The target is the mitochondrial alpha-ketoglutarate-dependent dioxygenase alkB homolog 7 from the melanogaster group, represented by this sequence: MLVLRRLASPGANFVGVRGRSLSLVEFAGQWSSLERRQFQANMRVICDFVTEKEEQRLIREIEPHISRLPYESSHWDDAIHGYREVERKKWTPHSRAVLDRVSREACGGHVLPFVHVLDLAEVGMVKPHVDSTRFCGHTIAGISLLSDCVMRLKRATKDTVGHSADVLLPRRSLYIMSHLARYEFTHEILVGEQSRFREYPVKRSRRISIICRTEP

The starting binder is a 126-residue nanobody: QVQLVESGGGLVQAGDSLRLSCAASGRTSSLYVDGWFRQALGKEREFVAVISSSGGITYYTDSVKGRFTISRDNAKNTVYLQMNSLKPEDTAVYYCARNSGGLWSIDFGTKDFKYWGQGTQVTVSS

The site spans target strand residues E85, E87, H116 and R213 and nearby loops carrying L69, E72, W76, F114 and S132 to F135. Initially, CDR1 lies against target L69, E72, E85 and E87, CDR2 meets target F114 and F135, and CDR3 reaches target W76, H116, R213 and the S132 loop. Numbering is sequential along each chain, and residues belong to the binder unless assigned to the target. All structures and binding outcomes here are computed predictions, not measurements. Each mutant is compared with the reference, the best design so far.

The first mutant combines S30A and G101Y and ranks far lower than the starting design. S30 rests against target L69 and hydrogen-bonds to the backbone of target E85, while G101 only grazes that glutamate. Alanine removes the serine hydroxyl and tyrosine adds considerable bulk. The mutant cannot be placed reliably on the target, so the contribution of each mutation is unknown.

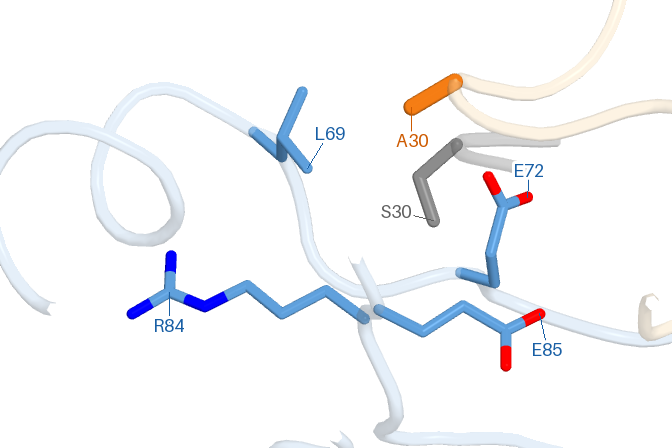
S30A near target L69, E72 and E85, with the old side chain gray, the new one orange and target residues blue. These views use one predicted model apiece and draw its polar contacts as dashes; only those that persist from model to model count as bonds in the text.

L31N, also made in the starting design, is predicted to bind more weakly. The CDR1 leucine lies against target E85 and E87. Glutamates have hydrocarbon stems beneath their charged tips, and leucine may cover these better than polar asparagine does. The mutant's modelled position is too uncertain to confirm this.

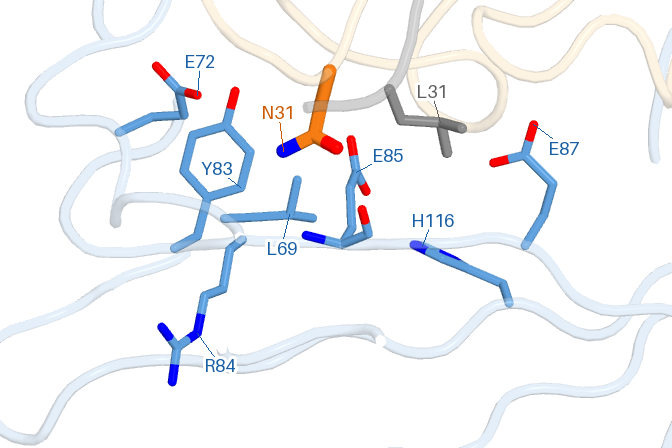
L31N with target Y83, E85, E87 and H116.

With Y59T, G102V and D107H together, predicted affinity decreases, and the starting design remains the reference. Y59 contacts target F135, G102 sits at the edge of target E87, and D107 hydrogen-bonds with target S132, T133 and R134. The mutations thus alter both aromatic and polar partners of one target loop, but no dependable arrangement emerges to show which matters.

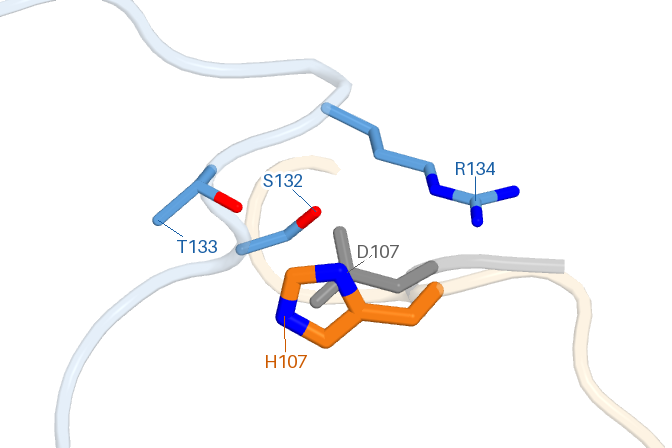
D107H, laid onto the earlier design's pose, beside target S132, T133 and R134.

D107N alone is predicted to bind more tightly and becomes the reference. The asparagine preserves this CDR3 position's hydrogen bonds to target S132 and the T133 backbone. It also settles against target S132 and bonds to the backbone of target R134, a residue that aspartate engages through its own backbone. An amide can both donate and accept hydrogen bonds, which may suit this loop better than a carboxylate.

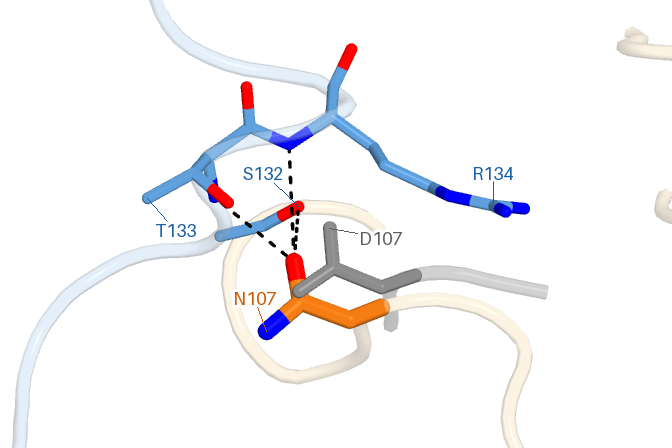
D107N alongside target S132, T133 and R134.

The CDR3 pair W104K and F108W ranks lower and is discarded. W104 lies against target H116, H129, D131 and R213. Lysine keeps the backbone pairing with target S132 and reaches target F114 and F135, but loses the histidine contacts and brings a positive charge near target R213. Repulsion is a plausible cost, although position 108 also shifts from target R134 to W76 and F135.

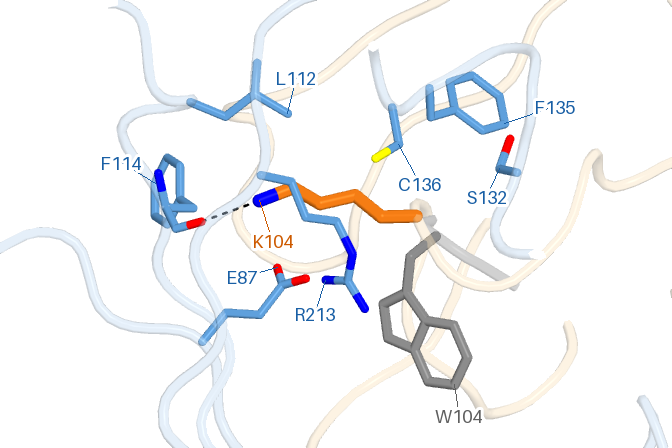
W104K among target F114, S132, F135 and R213.

For G56W in CDR2, predicted affinity decreases, so glycine stays. The glycine only brushes target F114, whereas tryptophan spreads over target R88, K89 and F114. These added contacts do not explain the decline; the loop may depend on the backbone freedom of glycine here.

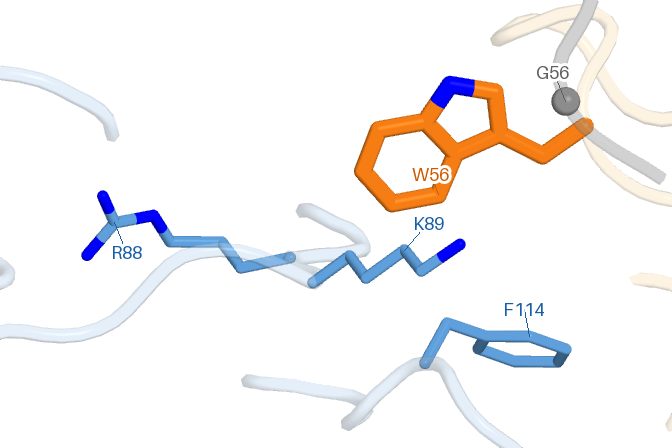
G56W beside target R88, K89 and F114.

The adjacent mutation G55F is predicted to bind far more tightly and is carried forward. G55 has no persistent partner, but phenylalanine lies against target E87, R88, K89 and F114. Its ring probably benefits from both the aromatic neighbour and the aliphatic portions of the charged side chains. S54 also gains packing and a hydrogen bond with target E87, suggesting that CDR2 sits more snugly.

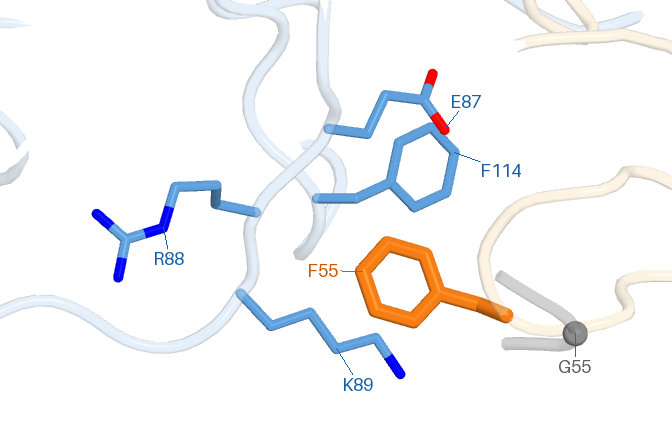
G55F with target E87, R88, K89 and F114.

A mutant carrying S29R, G102P and N107D ranks far lower and is set aside. R29 gains a salt bridge to target E72 and a hydrogen bond to target Y83, while P102, like glycine, makes only glancing contact. Restoring D107 removes the bond to the target R134 backbone, and contact with target F135 passes from I106 to W104. The reversion probably contributes, given the earlier D107N result, and proline may constrain CDR3 unfavorably.

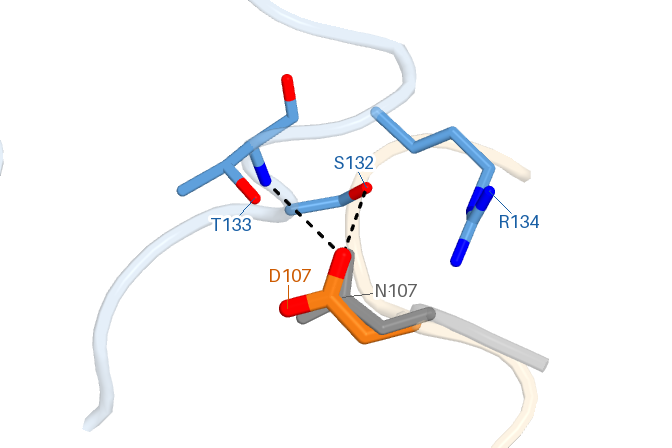
N107D next to target S132, T133 and R134.

S100N leaves predicted affinity essentially unchanged, and the reference stands. S100 in CDR3 touches target H75, whereas asparagine finds no lasting partner. That contact therefore appears to contribute little.

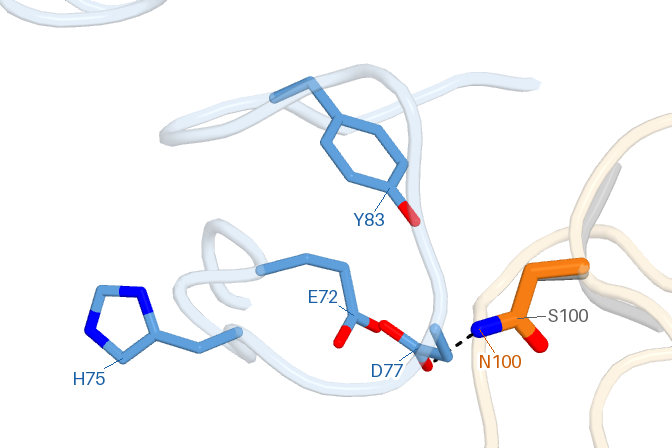
S100N near target E72, H75, D77 and Y83.

L31N, now made in the reference containing F55 and N107, is predicted to bind far more weakly and is rejected. Leucine covers target E85, V86 and E87, while asparagine retains only E85. Together with its earlier result, this suggests that the strand favors a nonpolar partner at position 31 despite its acidic side chains.

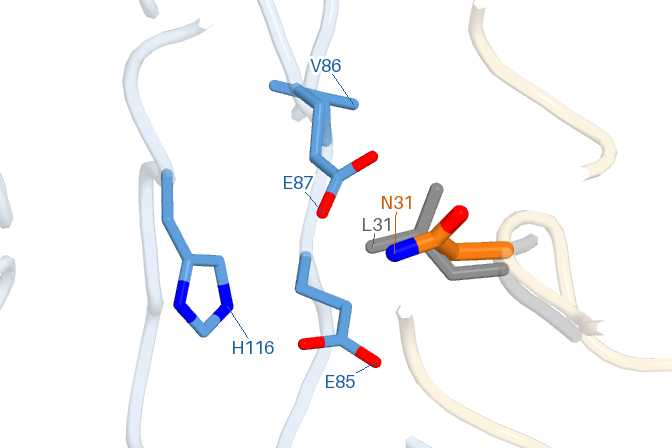
L31N against target E85, V86 and E87.

With N99H, S100N and F108G, predicted affinity increases, and all three enter the reference. Neither H99 nor N100 contacts the target consistently. Glycine gives up most of the contact that F108 makes with target R134 and F135, but framework F47 now meets target R134, V50 meets target F135, and the N107 backbone bonds to target R134. Removing the ring may let this loop approach the nanobody's body, although the effect of F108G is not isolated.

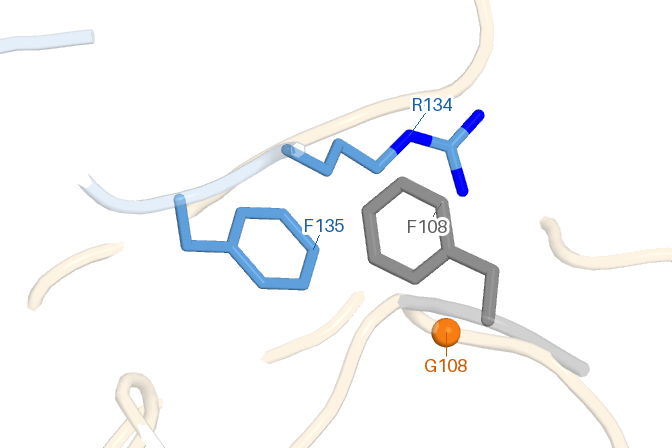
F108G beside target R134 and F135.

I106N ranks about level with the reference and is not adopted. The backbone hydrogen bond to target S132 survives, the side-chain contact with target F135 disappears, and N107 gains contact with target S132. Position 106 seems to act mainly through its backbone.

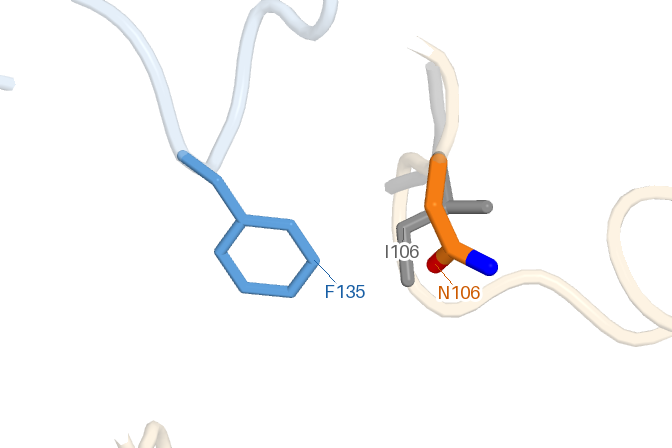
I106N near target F135.

G101R with W104Y is predicted to bind more tightly, making this mutant the reference. Where glycine scarcely reaches target E85, arginine forms a salt bridge with it and lies along target I80 and Y83. Tyrosine keeps tryptophan's contacts with target H116 and R213 and its backbone pairing with target S132, loses target H129, and adds hydrogen bonds to target E85 and H116. Both CDR3 mutations supply polar partners for the same glutamate, and either or both may account for the gain.

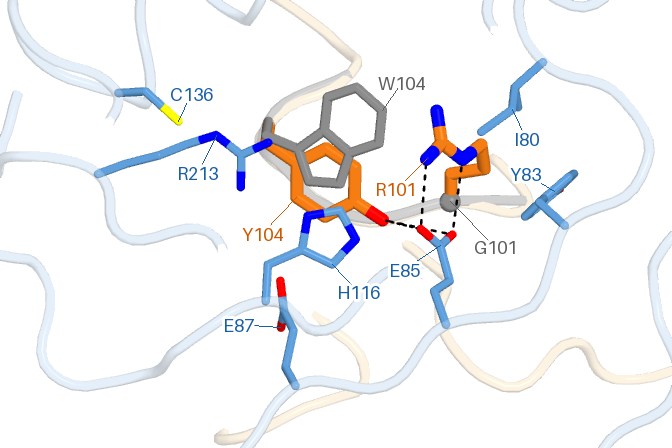
W104Y and G101R among target I80, Y83, E85, H116 and R213.

Y59L combined with N100F ranks lower and is dropped. Leucine keeps tyrosine's contact with target F135 and adds target R134, but F47 and N107 both stop packing against that arginine. Position 100 only skims target Y83 before and after. The rearrangement around target R134 may be the cost, though an effect of N100F cannot be excluded.

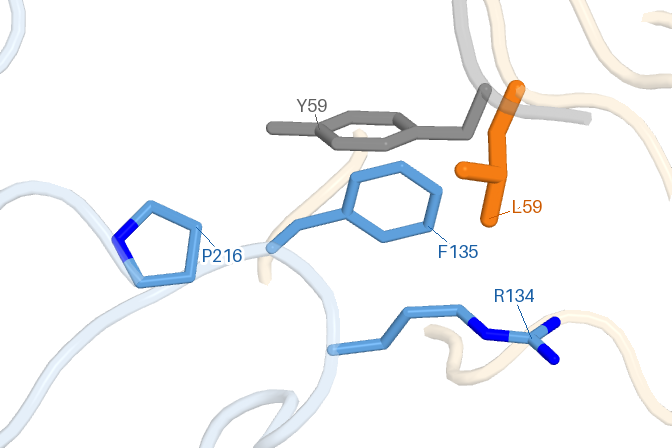
Y59L with target R134, F135 and P216.

When L31N is paired with F55L, predicted affinity decreases, and neither is kept. Position 31 loses target E85 and V86, retaining E87, while position 55 loses target E87 and R88, retaining K89 and F114. Both mutations reduce coverage of the same strand. Because L31N is unfavorable alone, the separate cost of F55L is uncertain.

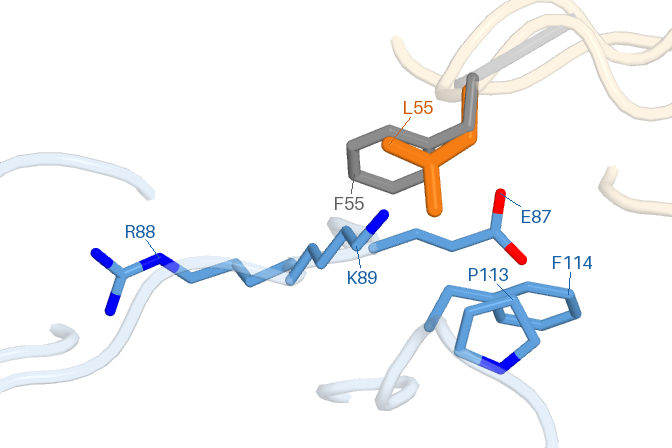
F55L beside target E87, R88, K89 and F114.

The mutant with S54I and N107G is predicted to bind more weakly, leaving the reference in place. Isoleucine cannot make the serine's hydrogen bond to target E87. Glycine retains a backbone bond to target R134 but loses the asparagine's side-chain bonds to target S132, T133 and R134. New contacts from F47 to target F135 and from Y59 to target P216 apparently do not compensate.

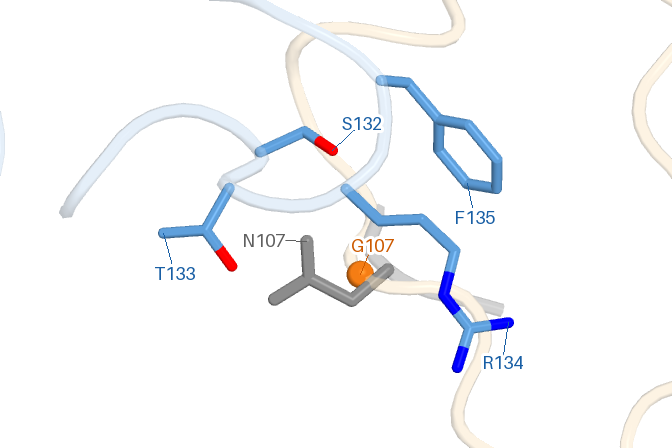
N107G along target S132, T133, R134 and F135.

R27Y together with R101F ranks far lower and is not retained. In CDR1, the R27 salt bridge to target E72 becomes a tyrosine hydrogen bond. In CDR3, phenylalanine still touches target Y83 but loses target I80 and the salt bridge to target E85. Lost charge pairing is a likely explanation, with the share of each position unresolved.

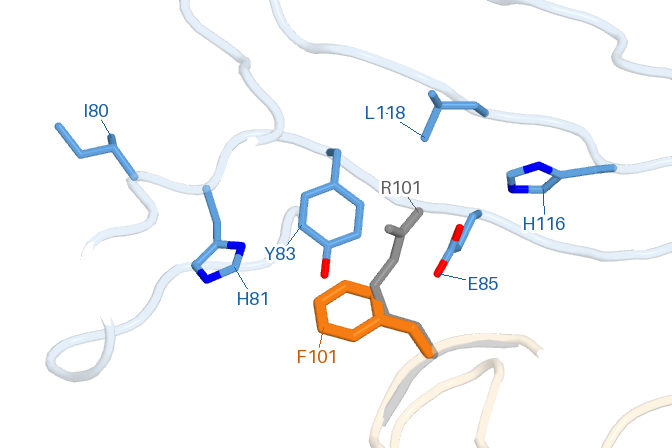
R101F near target I80, Y83 and E85.

The best design overall carries G55F, N99H, S100N, G101R, W104Y, D107N and F108G. It ranks far higher than the starting nanobody, and its interface is predicted with confidence. Its sequence is: QVQLVESGGGLVQAGDSLRLSCAASGRTSSLYVDGWFRQALGKEREFVAVISSSFGITYYTDSVKGRFTISRDNAKNTVYLQMNSLKPEDTAVYYCARHNRGLYSINGGTKDFKYWGQGTQVTVSS

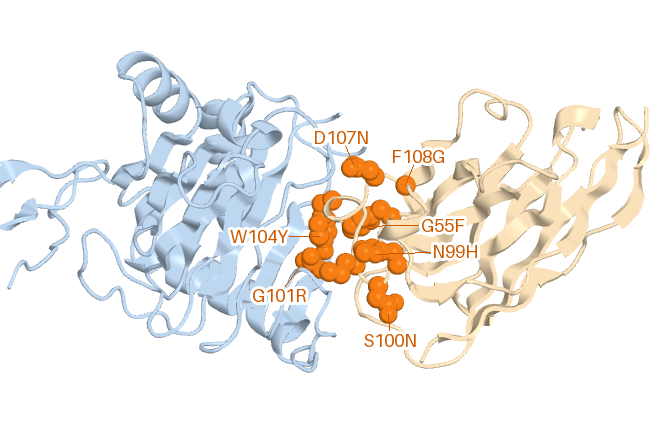
The whole final complex, with the target pale blue, the binder pale orange and side chains that differ from the start as orange spheres.

Against this target, the predictions favor nonpolar coverage of the stretch from target E85 to K89 and of neighbouring F114, supplied by leucine at 31 and phenylalanine at 55. They also favor designs with partners for the acidic side chains: arginines at 27 and 101 for target E72 and E85, serine at 54 for target E87, and tyrosine at 104, which bonds to target E85 while lying against H116 and R213. Support for those partners comes from combined mutations. Along target S132 to F135, the preferred arrangement has a neutral amide at 107, backbone hydrogen bonds from 104 and 106, and packing from F47 and Y59, possibly helped by glycine at 108. Positions 100 and 106 tolerate asparagine.

The predictions disfavor asparagine at 31, tryptophan at 56 and aspartate in place of asparagine at 107. Less directly, they argue against lysine at 104 near target R213, replacing G102, and exchanging the salt-bridging arginines for aromatics. Added contact is not sufficient in itself: aromatic rings at 55 and 56 reach much the same target patch, yet move predicted affinity in opposite directions.